# Designing a minibinder against the antitoxin HicB

The target is the antitoxin HicB from Spirochaetota, possibly a single domain of it: MLEYLSFIGEVDFDEGASTFYGKVINANILISFRGRTVEELVQSFHDVVDTYVEDCRQEGREPEKPYSGKITVRLEPTVHKRVAIKAASCKKSMNEYLAKLIERDTADLASACP

The starting design is a minibinder of 72 residues: MKIDWEEVREYLRRKLKDFSEEEIERIIEEEKKFAEKFPDYPDPKKLYHTFPVPYPNGKYRFVSFIAPLKER

The site centres on a target strand, I31 to G35, flanked by loop residues I29, L30 and R36. Beside it runs a helical face that includes E40, Q43, S44, D47, V48, T51, Y52, D55 and E59, with R61 just beyond. Target strand residues D14 and Y21 offer a further patch.

The binder's first strand pairs with the target strand through backbone hydrogen bonds. Its second strand lies against the helical face, and its second helix reaches target D14, Y21 and R34.

All structures here are computed, and every verdict on binding rests on a prediction about the interface, not a measurement. Each candidate is made from the best design so far, called the working design, and is compared with it.

## 1. K37->L/S64->N

The candidate carrying K37->L/S64->N ranks lower than the starting design, which is kept. Binder K37, in the second helix, rests against target D14 and Y21 and forms a salt bridge with D14. Binder S64, in the second strand, touches target T51. Leucine cannot supply the charge, and asparagine needs more room than serine. Either could matter, and the candidate has no reliable pose to inspect.

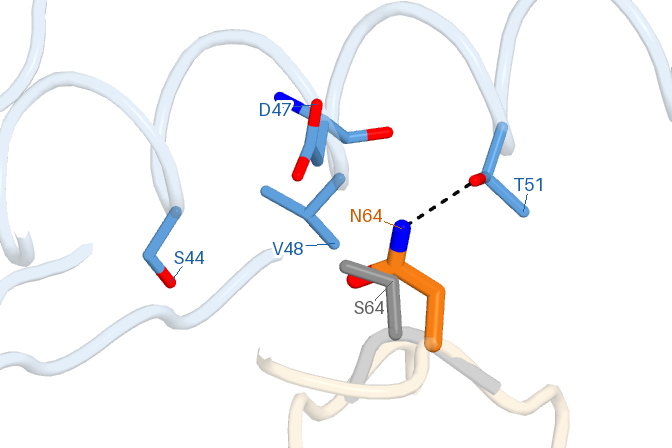
S64->N is shown near target S44, D47, V48 and T51, with the old side chain gray, the new one orange and target residues blue. Here and below, any dashes link polar atoms that lie close in one sampled model; some don't hold up in repeat predictions, and the text doesn't count them.

## 2. F38->G/Y48->D

With F38->G/Y48->D, predicted binding is reduced, so neither substitution stays. Binder loop residue F38 contacts target S32. Binder Y48, in the first strand, lies against target I31, Y52 and D55 and hydrogen-bonds to D55 and R61. The pair removes both rings and would put a negative charge near target D55. No dependable pose emerges, and the two effects cannot be separated.

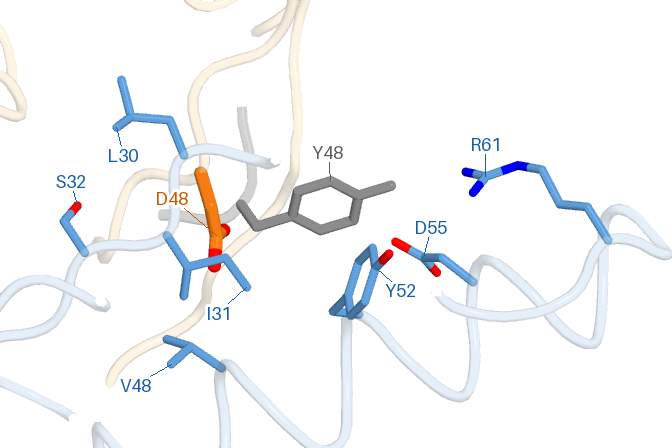
Y48->D is shown with target I31, Y52, D55 and R61.

## 3. F34->D

F34->D is predicted to destabilize the complex and is dropped. The binder's phenylalanine, in the second helix, leans on target R34. An aspartate might seem a natural partner for arginine, but the prediction finds no convincing arrangement. The ring's broad surface probably offers something that a short, charged side chain cannot.

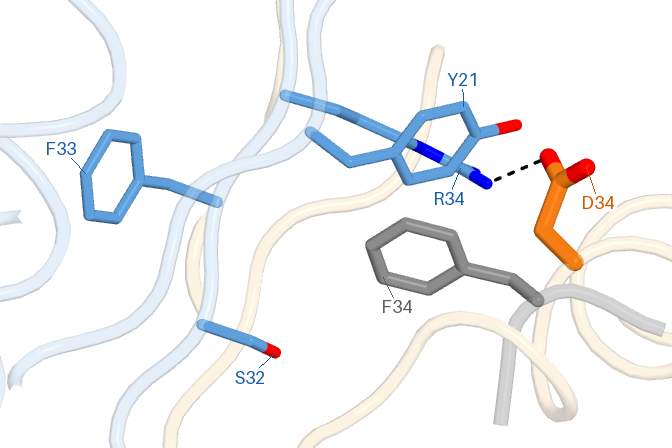
F34->D is shown near target Y21, S32, F33 and R34.

## 4. T50->A/F51->G

T50->A/F51->G ranks higher and becomes the working design. Both positions are in the binder's first strand. Alanine keeps threonine's contacts with target S44 and V48 and its backbone bond to S32, while adding a backbone bond to R34. Position 51 only grazes the target before and after.

Binder H49 and P52 also gain hydrogen bonds to target R34. Smaller side chains may let the strands pair more fully, though neither substitution can take the credit alone.

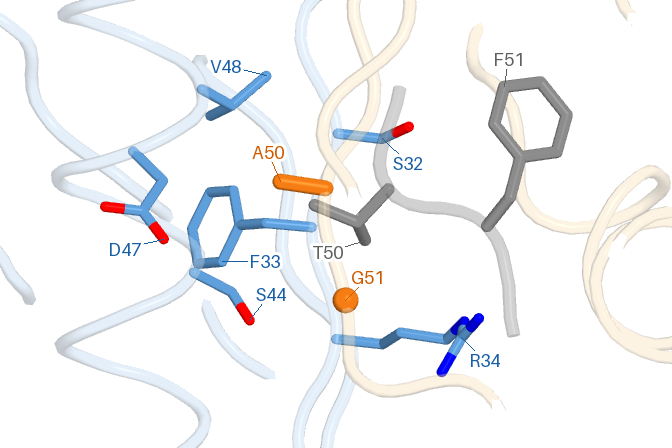
T50->A/F51->G is shown with target S32, R34, S44 and V48.

## 5. L47->Y

After L47->Y, predicted binding is essentially unchanged, and the working design keeps leucine. Either side chain at this first-strand position contacts target L30. Tyrosine also reaches target S32 and hydrogen-bonds to it. An extra hydrogen bond need not help, since polar groups give up bonds to water to make it.

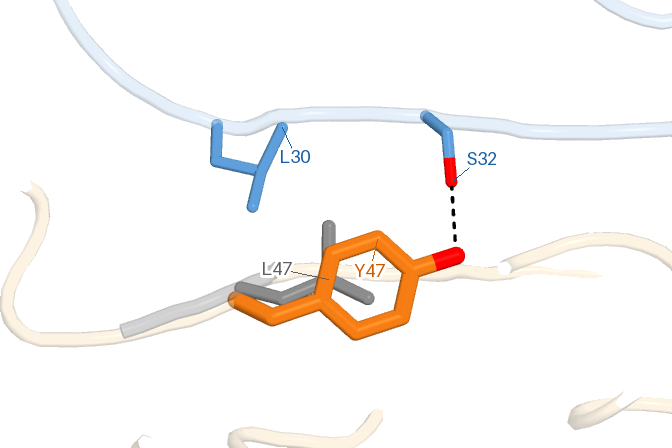
L47->Y is shown beside target L30 and S32.

## 6. E31->F

The E31->F candidate is predicted to bind much more weakly and is set aside. Binder E31, in the second helix, forms a salt bridge with target R34. Phenylalanine removes the charge and adds bulk, and the binder no longer has a trustworthy placement. The arginine appears to favor an acidic partner at this position.

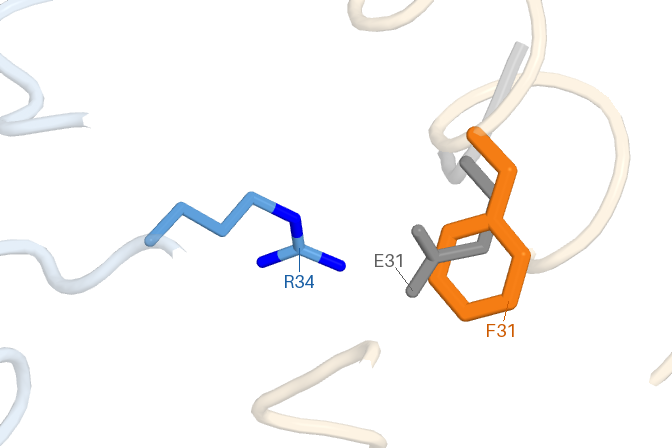
E31->F is shown near target R34, with the variant laid onto the earlier design's pose.

## 7. Y48->L

Y48->L ranks far lower, so tyrosine stays. In the working design, binder Y48 nestles among target I29, I31, Y52 and D55, hydrogen-bonding to D55 while its backbone pairs with L30 and S32. Leucine is hydrophobic but has neither a flat ring nor a hydroxyl. With no reliable pose, it is unclear which loss matters more.

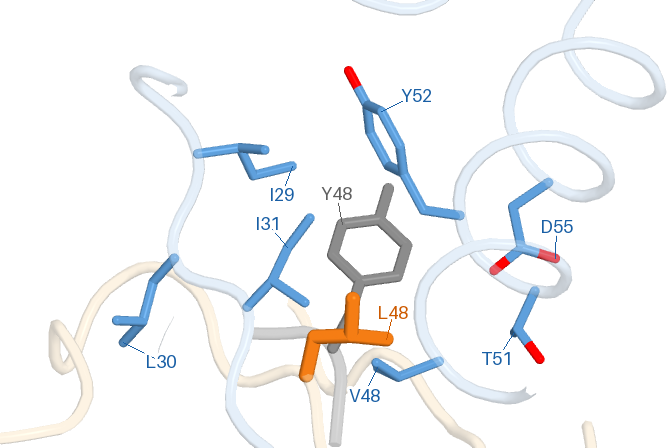
Y48->L is shown among target I29, I31, Y52 and D55.

## 8. Y48->M

Y48->M is predicted to diminish binding sharply and is not kept. Methionine is flexible and often adapts to hydrophobic pockets, but it cannot reproduce tyrosine's ring or its bond to target D55. The pose is again uncertain, suggesting that hydrophobic character alone is insufficient here.

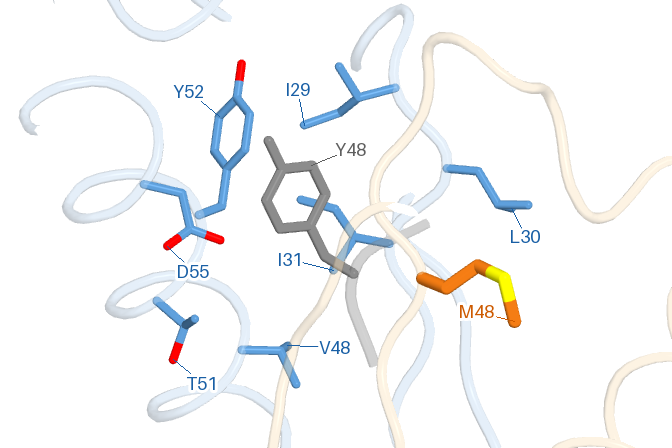
Y48->M is shown among target I29, I31, Y52 and D55.

## 9. F62->L

Predicted binding is reduced by F62->L, and the working design stands. Binder F62, in the second strand, lies against target E40 and Q43, whereas leucine contacts target R34 instead. Binder F38 picks up target L30, but binder P52 loses its backbone bond to R34 and binder S64 loses touch with T51. The ring may help seat the second strand against the target helix.

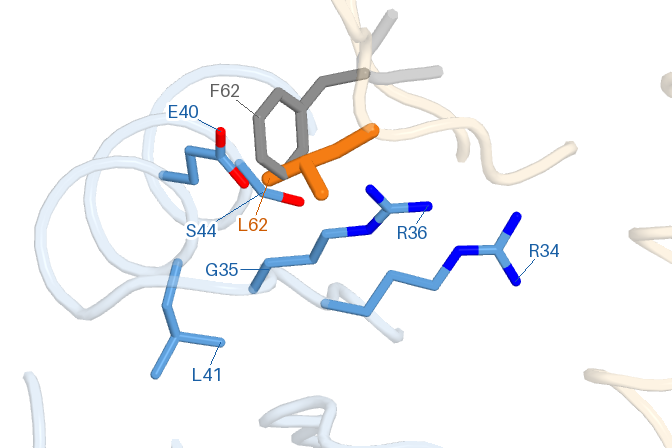
F62->L is shown near target R34, R36, E40 and S44, with the old binder laid onto the new pose.

## 10. R61->I

R61->I is predicted to boost binding greatly and is carried forward. Neither arginine nor isoleucine at this second-strand binder position makes a steady target contact, and the only change elsewhere is that binder S64 loses contact with target T51. The contacts therefore do not explain the gain. Isoleucine favors strand conformations and might steady the binder's own fold, but that is conjecture.

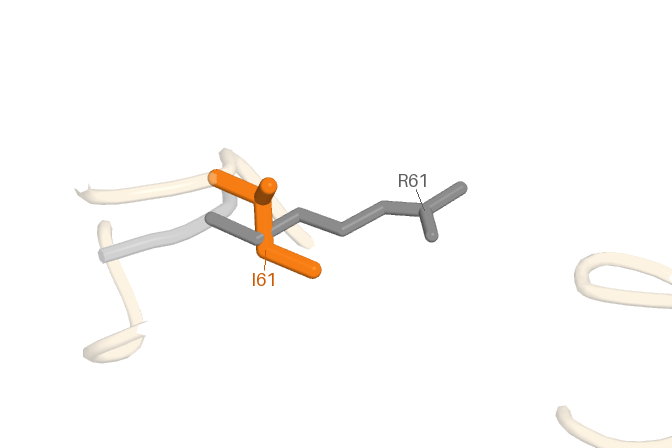
The binder's R61->I is shown with no target residue close enough to draw.

## 11. Y48->R/A50->I

The Y48->R/A50->I candidate ranks far lower and is discarded. Arginine could in principle pair with target D55, but it would bring charge to the hydrophobic surface of target I29 and I31. Isoleucine adds branched bulk where binder A50 meets target S44 and V48. Without a credible pose, either or both could be responsible.

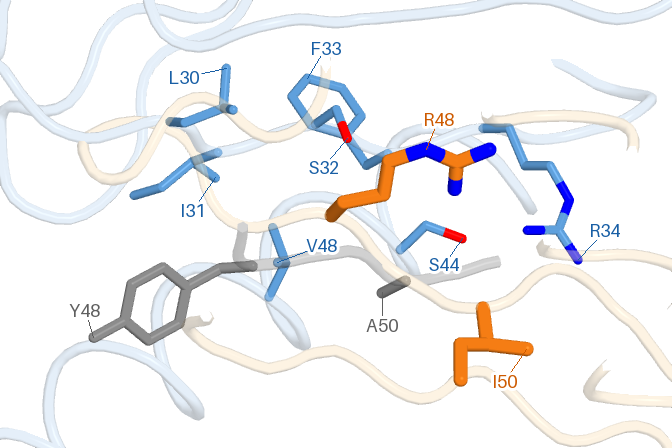
Y48->R/A50->I is shown near target I31, S32, S44 and V48, with the variant laid onto the earlier design's pose.

## 12. Y48->L/F62->I

Y48->L/F62->I is predicted to destabilize the complex severely, so neither is adopted. Binder L48 keeps the backbone pairing and touches target I31, T51 and Y52, but loses I29 and D55. Binder I62 shifts from target E40 and Q43 to Q43, S44 and D47.

New contacts from binder H49 to target R34 and binder S64 to target T51 do not compensate. Y48->L alone already fared poorly, so this says little about I62.

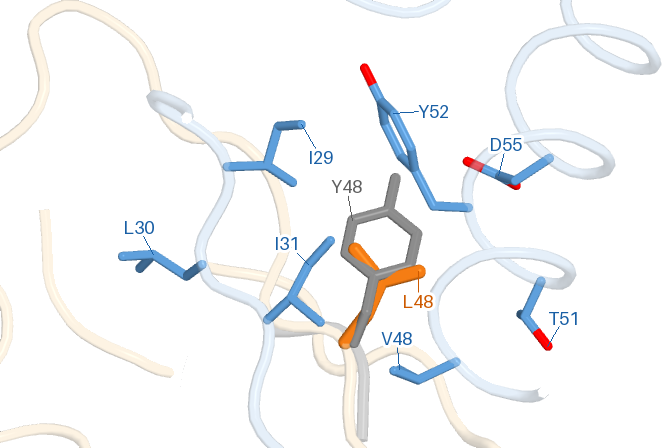
Y48->L is shown with target I29, I31, T51, Y52 and D55.

## 13. Y48->F

With Y48->F, the binder is predicted to bind far more weakly, and tyrosine is retained. Phenylalanine preserves the backbone bonds and the contacts with target I29, I31, Y52 and D55. It even adds T51, while binder F62 gains target S44. What disappears is the hydrogen bond to target D55. Because the side chains differ only by a hydroxyl, this is the clearest evidence that the bond matters.

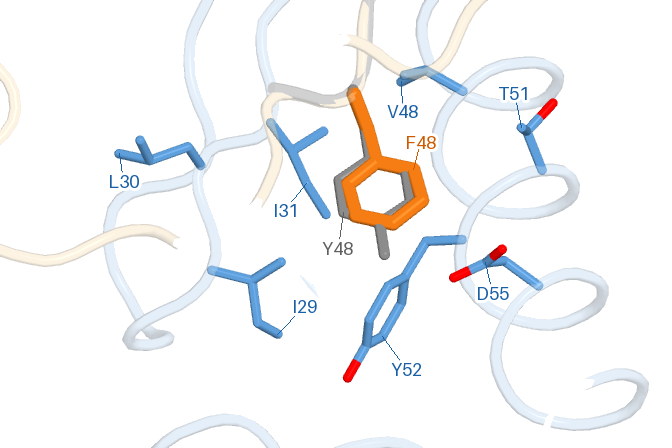
Y48->F is shown among target I29, I31, T51, Y52 and D55.

## 14. P44->S

Predicted binding is improved by P44->S, which joins the working design. In the loop before the binder's first strand, proline only brushes target L30, whereas serine settles against it. Releasing proline's backbone constraint may allow the loop a closer fit.

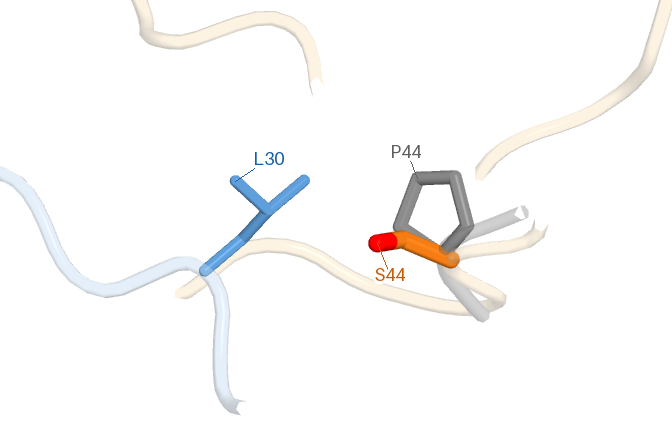
The binder's P44->S is shown beside target L30.

## 15. Y48->W/Y60->Q

Y48->W/Y60->Q ranks far lower, leaving the working design as it is. Tryptophan keeps the backbone pairing and touches target T51 and Y52, but loses contact with I29 and I31 and the hydrogen bonds to target D55 and R61. In the binder's second strand, Q60 keeps a hydrogen bond to target R36 and adds one to E40, but gives up tyrosine's close fit against R36. Earlier results make position 48 the likelier cause, without isolating it.

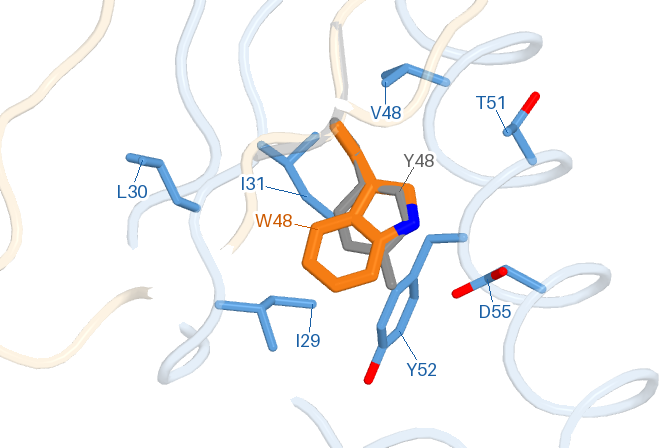
Y48->W is shown with target I29, I31, T51, Y52 and D55.

## 16. P39->Y/Y60->T

P39->Y/Y60->T is predicted to diminish binding and is not carried forward. Binder loop residue P39 rests on target L30 and S32, while its replacement finds no lasting contact. Binder T60 still hydrogen-bonds to target R36 but lacks the ring that lay against it. Binder F34 gains target T19, apparently too little to offset one or both losses.

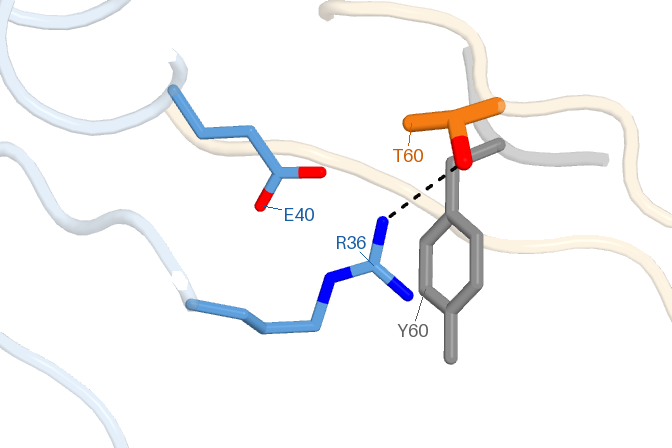
Y60->T is shown near target R36 and E40.

## 17. S64->P

The S64->P candidate ranks lower, and serine stays. In the working design, binder S64 touches target D47 and hydrogen-bonds to T51. Proline keeps only the D47 contact. It lacks both a hydroxyl and a backbone NH, so it may disturb the binder's strand as well as removing that bond.

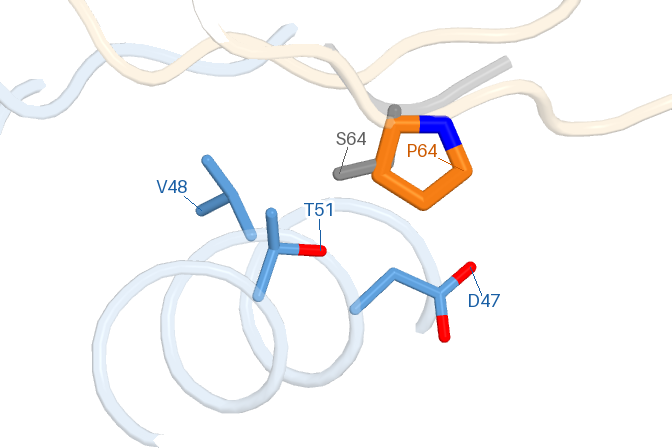
S64->P is shown near target D47, V48 and T51.

## The final design and what the target favors

The best design overall comes from candidate 14 and combines P44->S/T50->A/F51->G/R61->I. It ranks far higher than the starting design, and its interface is predicted with confidence.

Its sequence is: MKIDWEEVREYLRRKLKDFSEEEIERIIEEEKKFAEKFPDYPDSKKLYHAGPVPYPNGKYIFVSFIAPLKER

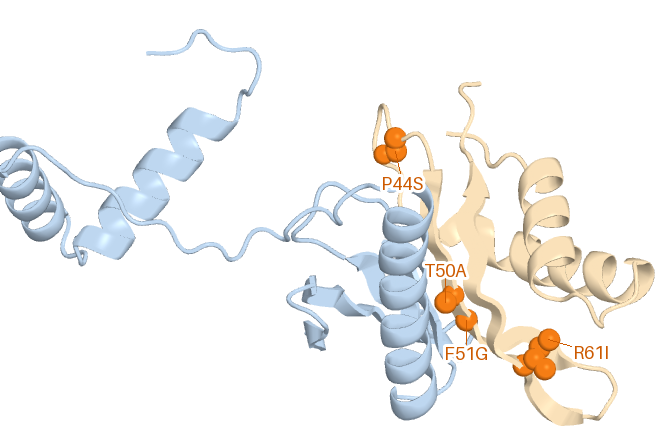
The whole final complex is shown with the target pale blue, the binder pale orange and side chains that differ from the start as orange spheres.

The predictions favor a binder strand paired along target L30, S32 and R34, with tyrosine at binder position 48. Its ring fits among target I29, I31, T51 and Y52, and its hydroxyl reaches D55. Every candidate replacing it ranks lower, even with phenylalanine. Further along that strand, small residues at 50 and 51 are favored as a pair.

Around target R34, the predictions prefer acidic E31 and aromatic F34 on the binder. Against the target helix, they prefer binder F62 to leucine and S64 to proline. Binder serine 44 is favored beside target L30, and so is isoleucine 61, for reasons the contacts leave open. Binder position 47 accepts leucine or tyrosine.

Binder K37, P39 and Y60 seem worth keeping, though each was changed only alongside another residue. Binder K46, which forms salt bridges with target D55 and E59, and I66, which lies against T51 and D55, remain untested. Above all, the predictions argue against losing the Y48 hydroxyl, removing the charge at E31, or trading the rings at binder 34 and 62 for smaller side chains.